# Reshaping an antibody against a DNA repair methyltransferase

The starting design is an antibody Fv that sits against a helix and neighbouring strands of its target, methylated-DNA--[protein]-cysteine S-methyltransferase from a candidate division Zixibacteria bacterium.

Starting design: VH: EVQLQQSGPELEKPGASVKISCKASGYTFTDSYMNWVKQSNGKSLEWIGNIDPEDGEISYNQKFKGRATLTVDKSSSTAYMQLKSLTSEDSAVYYCARWKLTIITFHYWGQGTTLTVSS VL: DIQMTQSPASLSASVGETVTITCRASKNIKRRLAWYQQKQGKSPQLLVYNAARRVEGVPSRFSGSGSGTQFSLKINSLQPEDFGSYYCQHISSSSSTFGGGTKLEIK

Target: MKKIYFTEFDSGKWKIYLAASDKGVVKISYGASSKFDFFAWLEDKFPGYMFEKNDSRTSAYASNIKKYINGKIKKLDIPIDLQANGFTKKVLTKLKKVPYGKTVTYGELAAMAGNPRASRAAGTACSKNPIPLVIPCHRVIAAGGRIGKYGGGERLKRKLLENEGVLGLKD

Backbone model:
């Protein structure tokens, strides 16, 4: 009876899967994620739900994400339905507030989330981010100006940061 | 309606090769992995491997790696499983199977292809 | 790799009885477990996926349960058409493992 709506679309060379509940976006996958992993995540988080491909319910989200990746808009004002708890939720909630064009290190993000000594755990929380782009994990960098890892690959991370005016990050 | 139509029974000699086909209809062929399953003695089920028809990526069960080859022909919506260096242990029923888009388990199965390997 | 231990290997029961088939995974597989029925001479048919989710049209007398490493398929009020073989399966993106099967014979 309860439903999750999903769509698949391309943005340049990146294939993107997106899922949404009635409350908003629940999952965005790209880069190394497989079709299996996307639906397995949905099954884990939404047991008993129907998963329905529904472009009309998701087209505005997809359109805005394409524009964002291409630098045409600076803000993803998209409702979300965040499936996270504990420290991961604290980290992702603070990360959502990092402004366009700004970056933080993993240590700074850990401090924002209330535990300045938990930089490794903040990194783990970023890797568990179900809604990249809207929760801007690409804005989290490693110490020393190093770009750090990203679920969509370094090339996408660098493109997003360059769109935002953040240049010159080291490998 | 989704259908997986497999090629007919095969009789082969030890050392030969066989290629079994699975023609898909009723869905977009590239939406789902195609899986192959061996059933020995009407009981034991063994997964052989899968292939993603979209990009040709393959995963094999190590037991079959080197002997089984999975391929697809997108233009005919047909998947193939080739098995070489046959022995009597390869006598079995072979199935193709795929998931239903959002149900990531084997919802659709072909009718099976019986392979008999005897001298 | 994941090993699936299914029991019992065979089972005889009367119409109207309740039977339970079990499956144990060698590692935590969350709810990545399916149950299949195979009638003699036919392809396997999916009954339950994600441990407890019945496929549409499967009678409610079939119920799956469990998570982690221990799983069960329960058949309430056994009917003559329920005889056949049953298999559990773990699946991931790059592998799959079936249990050894359970042959259910109606007395």
């Amino acid at each position: 009876m309860k439903k999750i709506y999903f769509t698949e679309f391309d943005s340049g060379k990146w294939k993107i899967y997106l899922a949404a509940s009635d409350k908003g976006v629940v999952k965005i996958s790209y880069g190394a994620s497989s079709k299996f992993d996307f639906f397995a995540w949905l099954e884990d988080k939404f047991p008993g739900y129907m998963f329905e491909k529904n472009d009309s319910r998701t087209s505005a989200y997809a359109s805005n994400i394409k524009k964002y990746i291409n630098g045409k808009i600076k803000k993803l004002d998209i409702p979300i339905d965040l499936q996270a708890n504990g420290f991961t939720k604290k980290v992702l909630t603070k990360l959502k507030k990092v402004p366009y064009g700004k970056t933080v290190t993993y240590g700074e993000l850990a401090a924002m989330a209330g535990n300045p000594r938990a930089s490794r755990a903040a990194g783990t929380a970023c890797s568990k981010n179900p809604i990249p782009l809207v929760i801007p994990c690409h804005r989290v960098i490693a110490a020393g100006g190093r770009i750090g890892k990203y679920g969509g690959g370094e090339r996408l991370k660098r493109k997003l940061l360059e769109n935002e005016g953040v240049l010159g990050l080291k490998d | 309606e989704v259908q997986l139509q497999q090629s007919g029974p095969e009789l082969e000699k030890p050392g030969a090769s066989v290629k079994i086909s699975c023609k898909a209809s009723g869905y977009t062929f590239t939406d789902s992995y195609m899986n192959w399953v061996k059933q020995s003695n009407g009981k034991s089920l063994e997964w052989i491997g899968n292939i993603d028809p979209e990009d040709g990526e393959i995963s094999y069960n190590q037991k079959f790696k080197g002997r089984a080859t999975l391929t697809v022909d997108k233009s005919s919506s047909t998947a193939y499983m080739q098995l070489k260096s046959l022995t009597s242990e390869d006598s079995a029923v072979y199935y193709c199977a795929r998931w239903k888009l959002t149900i990531i388990t084997f919802h659709y199965w072909g009718q099976g292809t019986t392979l008999t390997v005897s001298s | 790799d994941i090993q699936m231990t299914q029991s019992p290997a065979s089972l005889s029961a009367s119409v109207g009885e309740t039977v339970t088939i079990t499956c144990r995974a060698s590692k935590n597989i969350k709810r990545r477990l399916a149950w299949y029925q195979q009638k003699q001479g036919k392809s396997p048919q999916l009954l339950v996926y994600n441990a407890a989710r019945r496929v549409e049209g499967v009678p409610s007398r079939f119920s799956g349960s469990g998570s982690g490493t221990q799983f069960s398929l329960k058949i309430n009020s056994l009917q003559p058409e329920d005889f056949g073989s049953y298999y559990c399966q773990h699946i991931s993106s790059s592998s799959s493992t079936f249990g050894g099967g359970t042959k259910l014979e109606i007395k």

HC and LC mark the antibody's heavy and light chains, each numbered sequentially; residues without a chain label belong to the target. HC Trp99, Leu101, Thr102 and Ile104 cover an aromatic patch of Phe6, Phe36, Phe39 and Phe51. HC Asp52 and Glu54 pair with target Lys35, while LC Lys30 and Arg32 pair with target Asp44.

All structures and binding outcomes here are computed, and none has been tested by experiment.

## 1. LC S93G

LC Ser93 rests against Phe36. What happens without its side chain?

Prediction: A large predicted loss, with no reliable placement of the antibody. Glycine may loosen the loop in this sequence context, though the cause is uncertain.

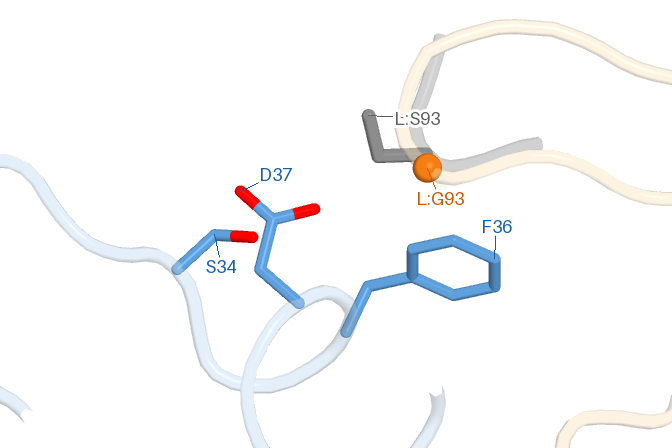
LC S93G near target Ser34, Phe36 and Asp37, with the old side chain gray, the new orange and the target blue. Only one of the repeated predictions is pictured each time, with dashes for its possible hydrogen bonds; the discussion ignores those that don't recur across predictions.

## 2. HC I104L + LC S92G + LC S93G

HC Ile104 contacts Phe36, Phe39, Ala40 and Glu43; LC Ser92 grazes Phe36, and LC Ser93 rests on it. How do a leucine and two glycines fare?

Prediction: Predicted affinity is higher, and this becomes the working design. Leucine keeps the same partners and both glycines skim Phe36. HC Leu101 gains Lys35 and Phe39, and LC Asn50 hydrogen-bonds to Glu43. Since LC S93G alone is unfavorable, its companions seem to offset or alter its effect.

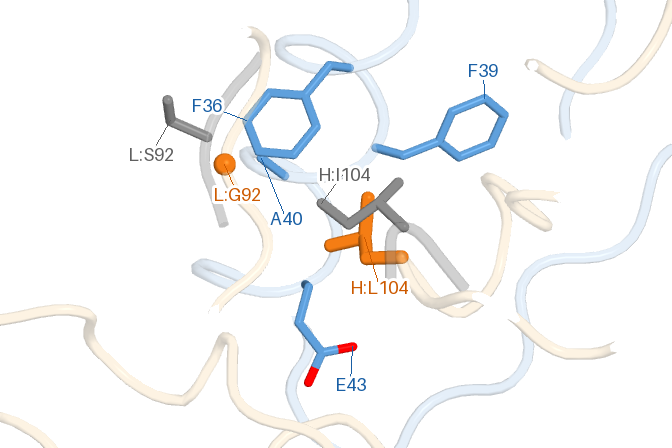
HC I104L + LC S92G with target Phe36, Phe39, Ala40 and Glu43.

## 3. HC L104Y

HC Leu104 lies among Phe36, Phe39, Ala40 and Glu43. Does tyrosine suit this spot?

Prediction: The replacement is predicted to diminish binding sharply. No dependable pose emerges, perhaps because the ring is too bulky to fit against the helix.

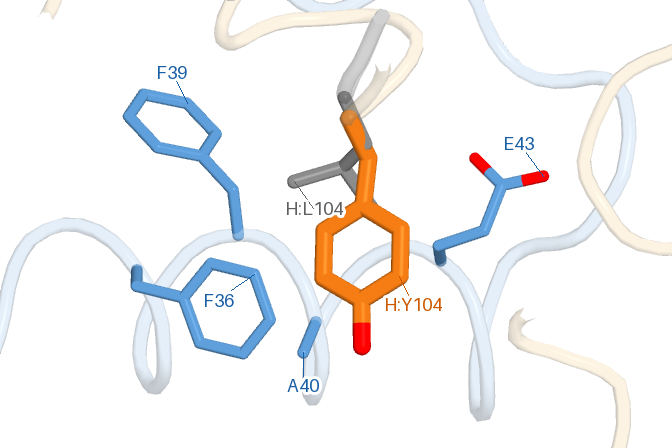
HC L104Y with target Phe36, Phe39, Ala40 and Glu43.

## 4. HC L101N + LC R32K + LC I91R

HC Leu101 touches Lys35 and Phe39, LC Arg32 bonds to Asp44 and the Ala40 backbone, and LC Ile91 brushes Phe36. What do asparagine, lysine and arginine bring?

Prediction: This is expected to be a much weaker binder, and its placement is uncertain. Burying polar groups beside phenylalanines may be costly, but no single replacement can be blamed.

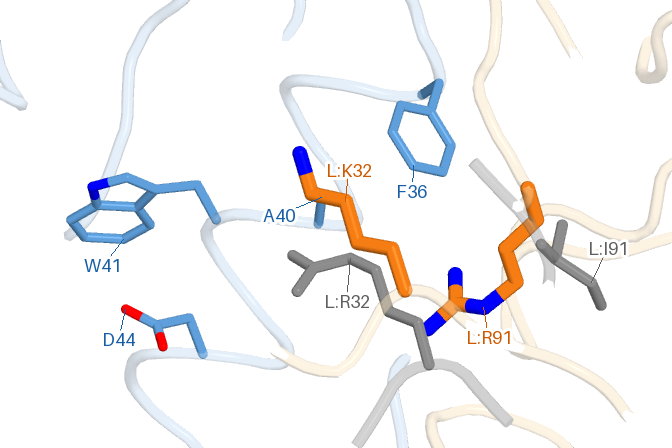
LC R32K + LC I91R with target Phe36, Ala40, Trp41 and Asp44.

## 5. HC W99L

HC Trp99 leans on Phe36. What does a smaller hydrophobic side chain do?

Prediction: A large predicted gain, carried into the working design. Leucine still meets Phe36, now joined by HC Leu101 and LC Arg32, although HC Thr102 loses Phe39. Removing the bulky indole probably lets neighbouring residues close around Phe36.

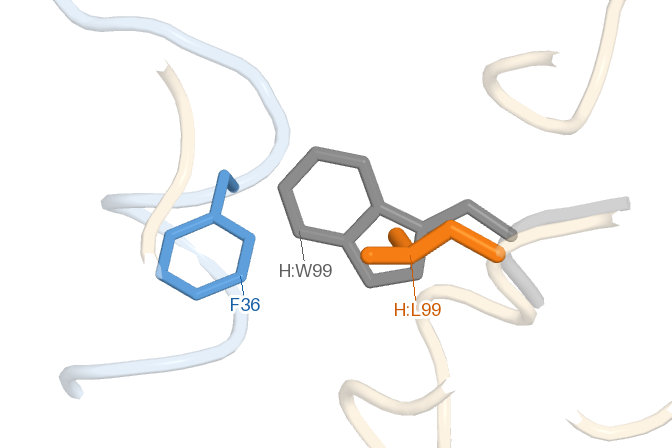
HC W99L beside target Phe36.

## 6. HC D52Q + HC E54K + LC I91L

HC Asp52 and Glu54 form salt bridges with target Lys35; the latter also pairs with Lys15, near Glu8. LC Ile91 grazes Phe36. What follows from replacing all three?

Prediction: Predicted affinity is lower. HC Lys54 pairs with Glu8 but sits near Lys15, HC Gln52 hardly reaches Lys35, and LC Leu91 presses on Phe36. The lost salt bridges likely outweigh the new contacts.

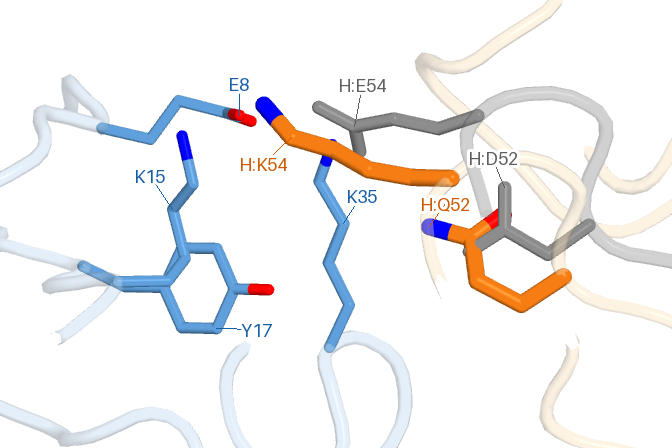
HC D52Q + HC E54K with target Glu8, Lys15, Tyr17 and Lys35.

## 7. HC L101M + HC T102W + LC R32Y

HC Leu101 covers Lys35, Phe36 and Phe39; HC Thr102 meets Phe6 and Phe51; LC Arg32 engages Phe36, Ala40 and Asp44. How do methionine and two aromatics compare?

Prediction: They bring a large predicted loss. Methionine keeps its partners and tryptophan adds Phe39, while tyrosine leaves Phe36 and trades the Asp44 salt bridge for a hydrogen bond. Lost charge pairing or crowding by tryptophan could be responsible.

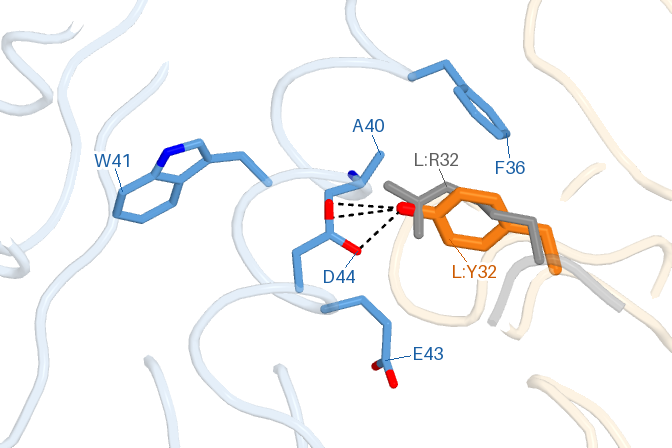
LC R32Y with target Phe36, Ala40, Trp41, Glu43 and Asp44.

## 8. HC L104A + LC N50F + LC G92S

HC Leu104 spans Phe36, Phe39, Ala40 and Glu43, LC Asn50 hydrogen-bonds to Glu43, and LC Gly92 skims Phe36. What if their bulk is redistributed?

Prediction: Predicted affinity is far lower. Alanine reaches only Phe36, phenylalanine touches Glu43 without the hydrogen bond, and serine stays marginal. LC Arg53 gains bonds to Glu43 and Tyr49, apparently too little to offset thinner packing on the helix.

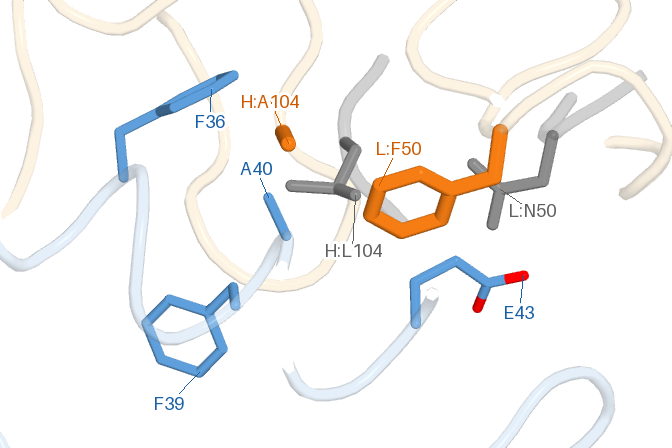
HC L104A + LC N50F with target Phe36, Phe39, Ala40 and Glu43.

## 9. HC E54D

HC Glu54 bridges Lys15 and Lys35, close to Glu8. Does a shorter acid matter?

Prediction: Predicted binding is essentially unchanged, so the working design stays. Aspartate keeps both salt bridges and adds packing against Lys35, suggesting that charge matters more than length.

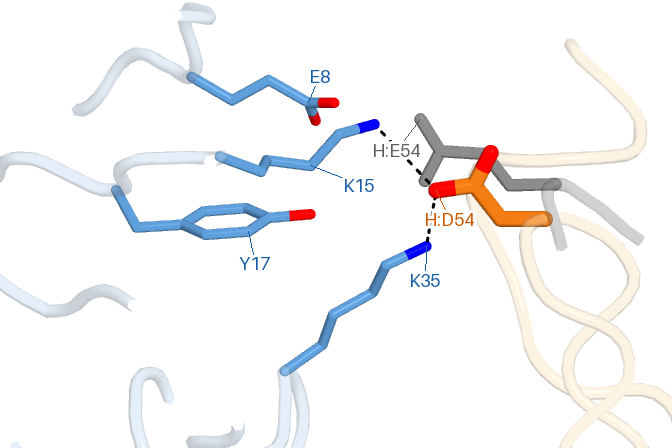
HC E54D with target Glu8, Lys15, Tyr17 and Lys35.

## 10. HC S32D + HC E54D + HC E57K

HC Ser32 and Glu57 make no steady target contact, while HC Glu54 pairs with both lysines. What happens when they change together?

Prediction: The combination is predicted to boost binding and is carried forward. HC Asp54 keeps the bridges, HC Lys57 grazes Ser34, HC Asp32 has no steady partner, and HC Thr102 regains Phe39. HC E54D alone is neutral, so the others probably contribute, though the contacts do not clearly show how.

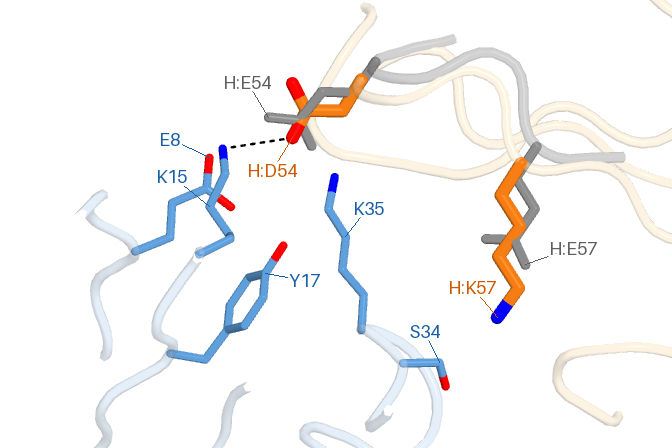
HC E54D + HC E57K with target Glu8, Lys15, Tyr17, Ser34 and Lys35.

## 11. HC L101Y + HC L104Y + LC G92W

Both HC leucines contact Phe36 and Phe39, and LC Gly92 brushes Phe36. How does this aromatic patch receive more rings?

Prediction: A far weaker binder is expected, with no trustworthy pose. Crowding is plausible, given the similar result for HC L104Y alone.

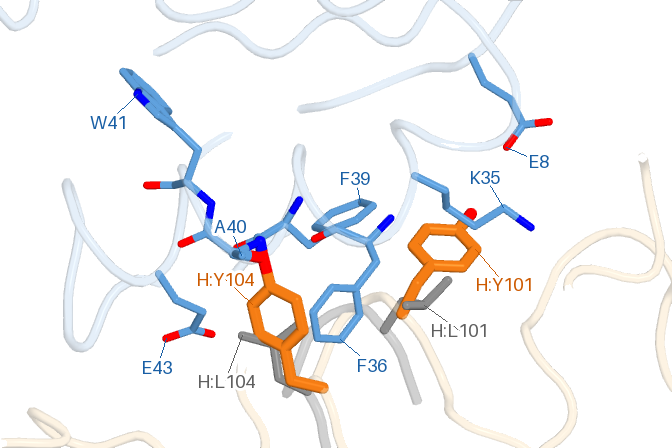
HC L101Y + HC L104Y with target residues including Lys35, Phe36, Phe39, Ala40 and Glu43.

## 12. HC T102Y

HC Thr102 nestles among Phe6, Phe39 and Phe51. What does tyrosine do here?

Prediction: The result is a predicted loss. Tyrosine keeps Phe6 and Phe39 but misses Phe51, and HC Asp52 loses its packing against Lys35. Compact threonine seems to fit the cluster better.

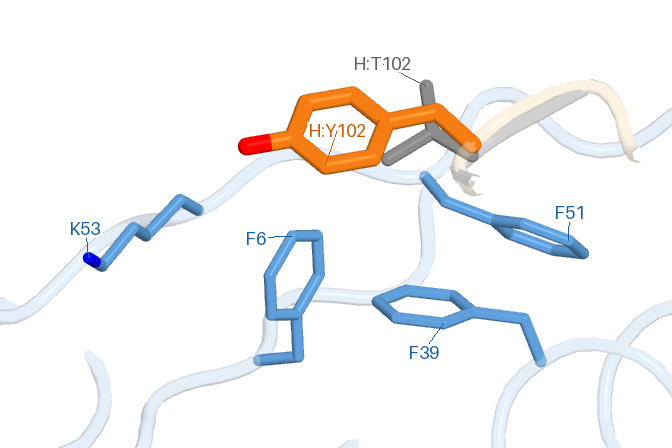
HC T102Y with target Phe6, Phe39, Phe51 and Lys53.

## 13. HC L101M

HC Leu101 lies across Lys35, Phe36 and Phe39. How does methionine fare by itself?

Prediction: Predicted affinity holds about level, and leucine stays. Methionine keeps the same partners, probably because it is similarly sized and hydrophobic. Lys35 loses its salt bridge to HC Asp54 but gains a hydrogen bond to the HC Asp31 backbone.

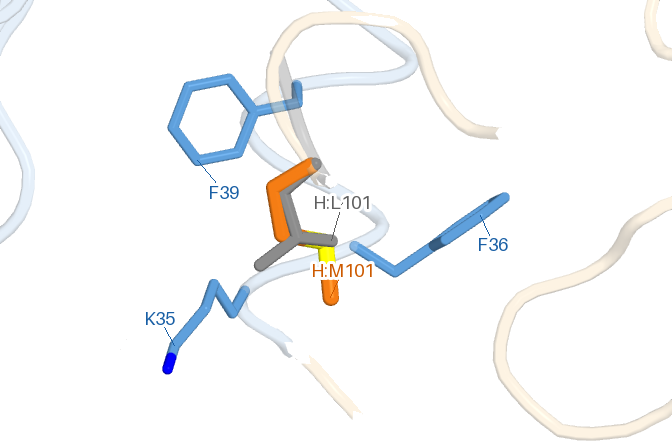
HC L101M with target Lys35, Phe36 and Phe39.

## 14. LC R31Y + LC R53L + LC G93L

LC Arg31 lightly touches Glu43, Asp44 and Pro47, LC Arg53 rests on Gly48, and LC Gly93 skims Phe36. What comes of more hydrophobic replacements?

Prediction: They are predicted to diminish binding greatly. Tyrosine has no steady contact and LC Leu53 scarcely reaches Gly48, although LC Leu93 settles against Phe36. HC Tyr33 loses its hydrogen bond to the Phe36 backbone. Removing positive charge near the acidic helix may contribute, as may added bulk beside Phe36.

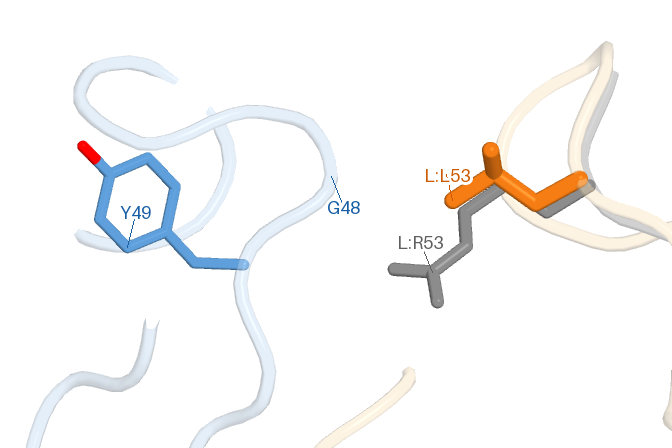
LC R53L with target Gly48 and Tyr49.

## 15. LC R53Y

LC Arg53 lies against Gly48. Does tyrosine make a difference?

Prediction: Binding is expected to stay about the same, and arginine is retained. Tyrosine covers Gly48 and hydrogen-bonds to its backbone, so positive charge appears dispensable here.

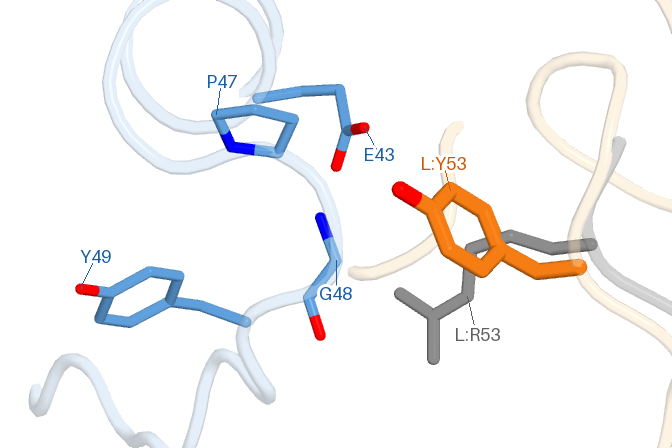
LC R53Y with target Glu43, Pro47, Gly48 and Tyr49.

## What does this target want from a binder?

Design 10 is the best overall, with a confidently modelled interface and a large predicted gain over the start. It carries HC S32D + E54D + E57K + W99L + I104L and LC S92G + S93G.

Final design: VH: EVQLQQSGPELEKPGASVKISCKASGYTFTDDYMNWVKQSNGKSLEWIGNIDPDDGKISYNQKFKGRATLTVDKSSSTAYMQLKSLTSEDSAVYYCARLKLTILTFHYWGQGTTLTVSS VL: DIQMTQSPASLSASVGETVTITCRASKNIKRRLAWYQQKQGKSPQLLVYNAARRVEGVPSRFSGSGSGTQFSLKINSLQPEDFGSYYCQHIGGSSSTFGGGTKLEIK

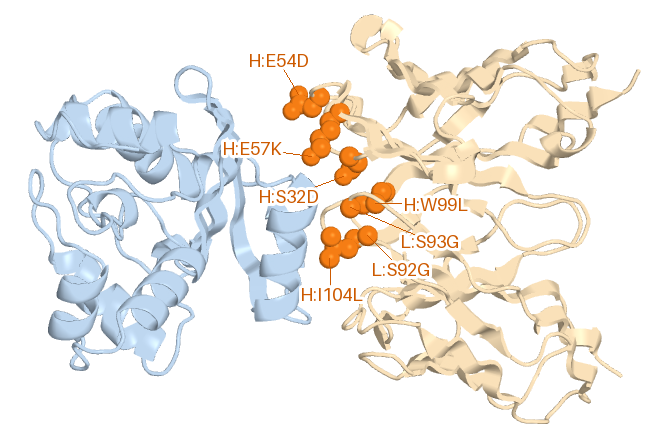
The final complex, with the target pale blue, the binder pale orange and side chains that differ from the start as orange spheres.

The predictions favor medium-sized hydrophobic side chains around target Phe36 and Phe39: leucine at HC 99 and 104, and leucine or methionine at HC 101, with compact threonine at HC 102. HC W99L is the clearest single improvement.

Around that core, they favor acids at HC 52 and 54 facing the target's lysines, and arginine at LC 32 facing Asp44, though this evidence comes largely from combined replacements. LC 53 accepts arginine or tyrosine.

They disfavor large rings at HC 99, 102 and 104. Combinations that shrink HC 104 to alanine or put polar residues at HC 101 and LC 91 also fare poorly. Glycine at LC 93 depends on context: it belongs to the best design, yet alone it brings a large predicted loss.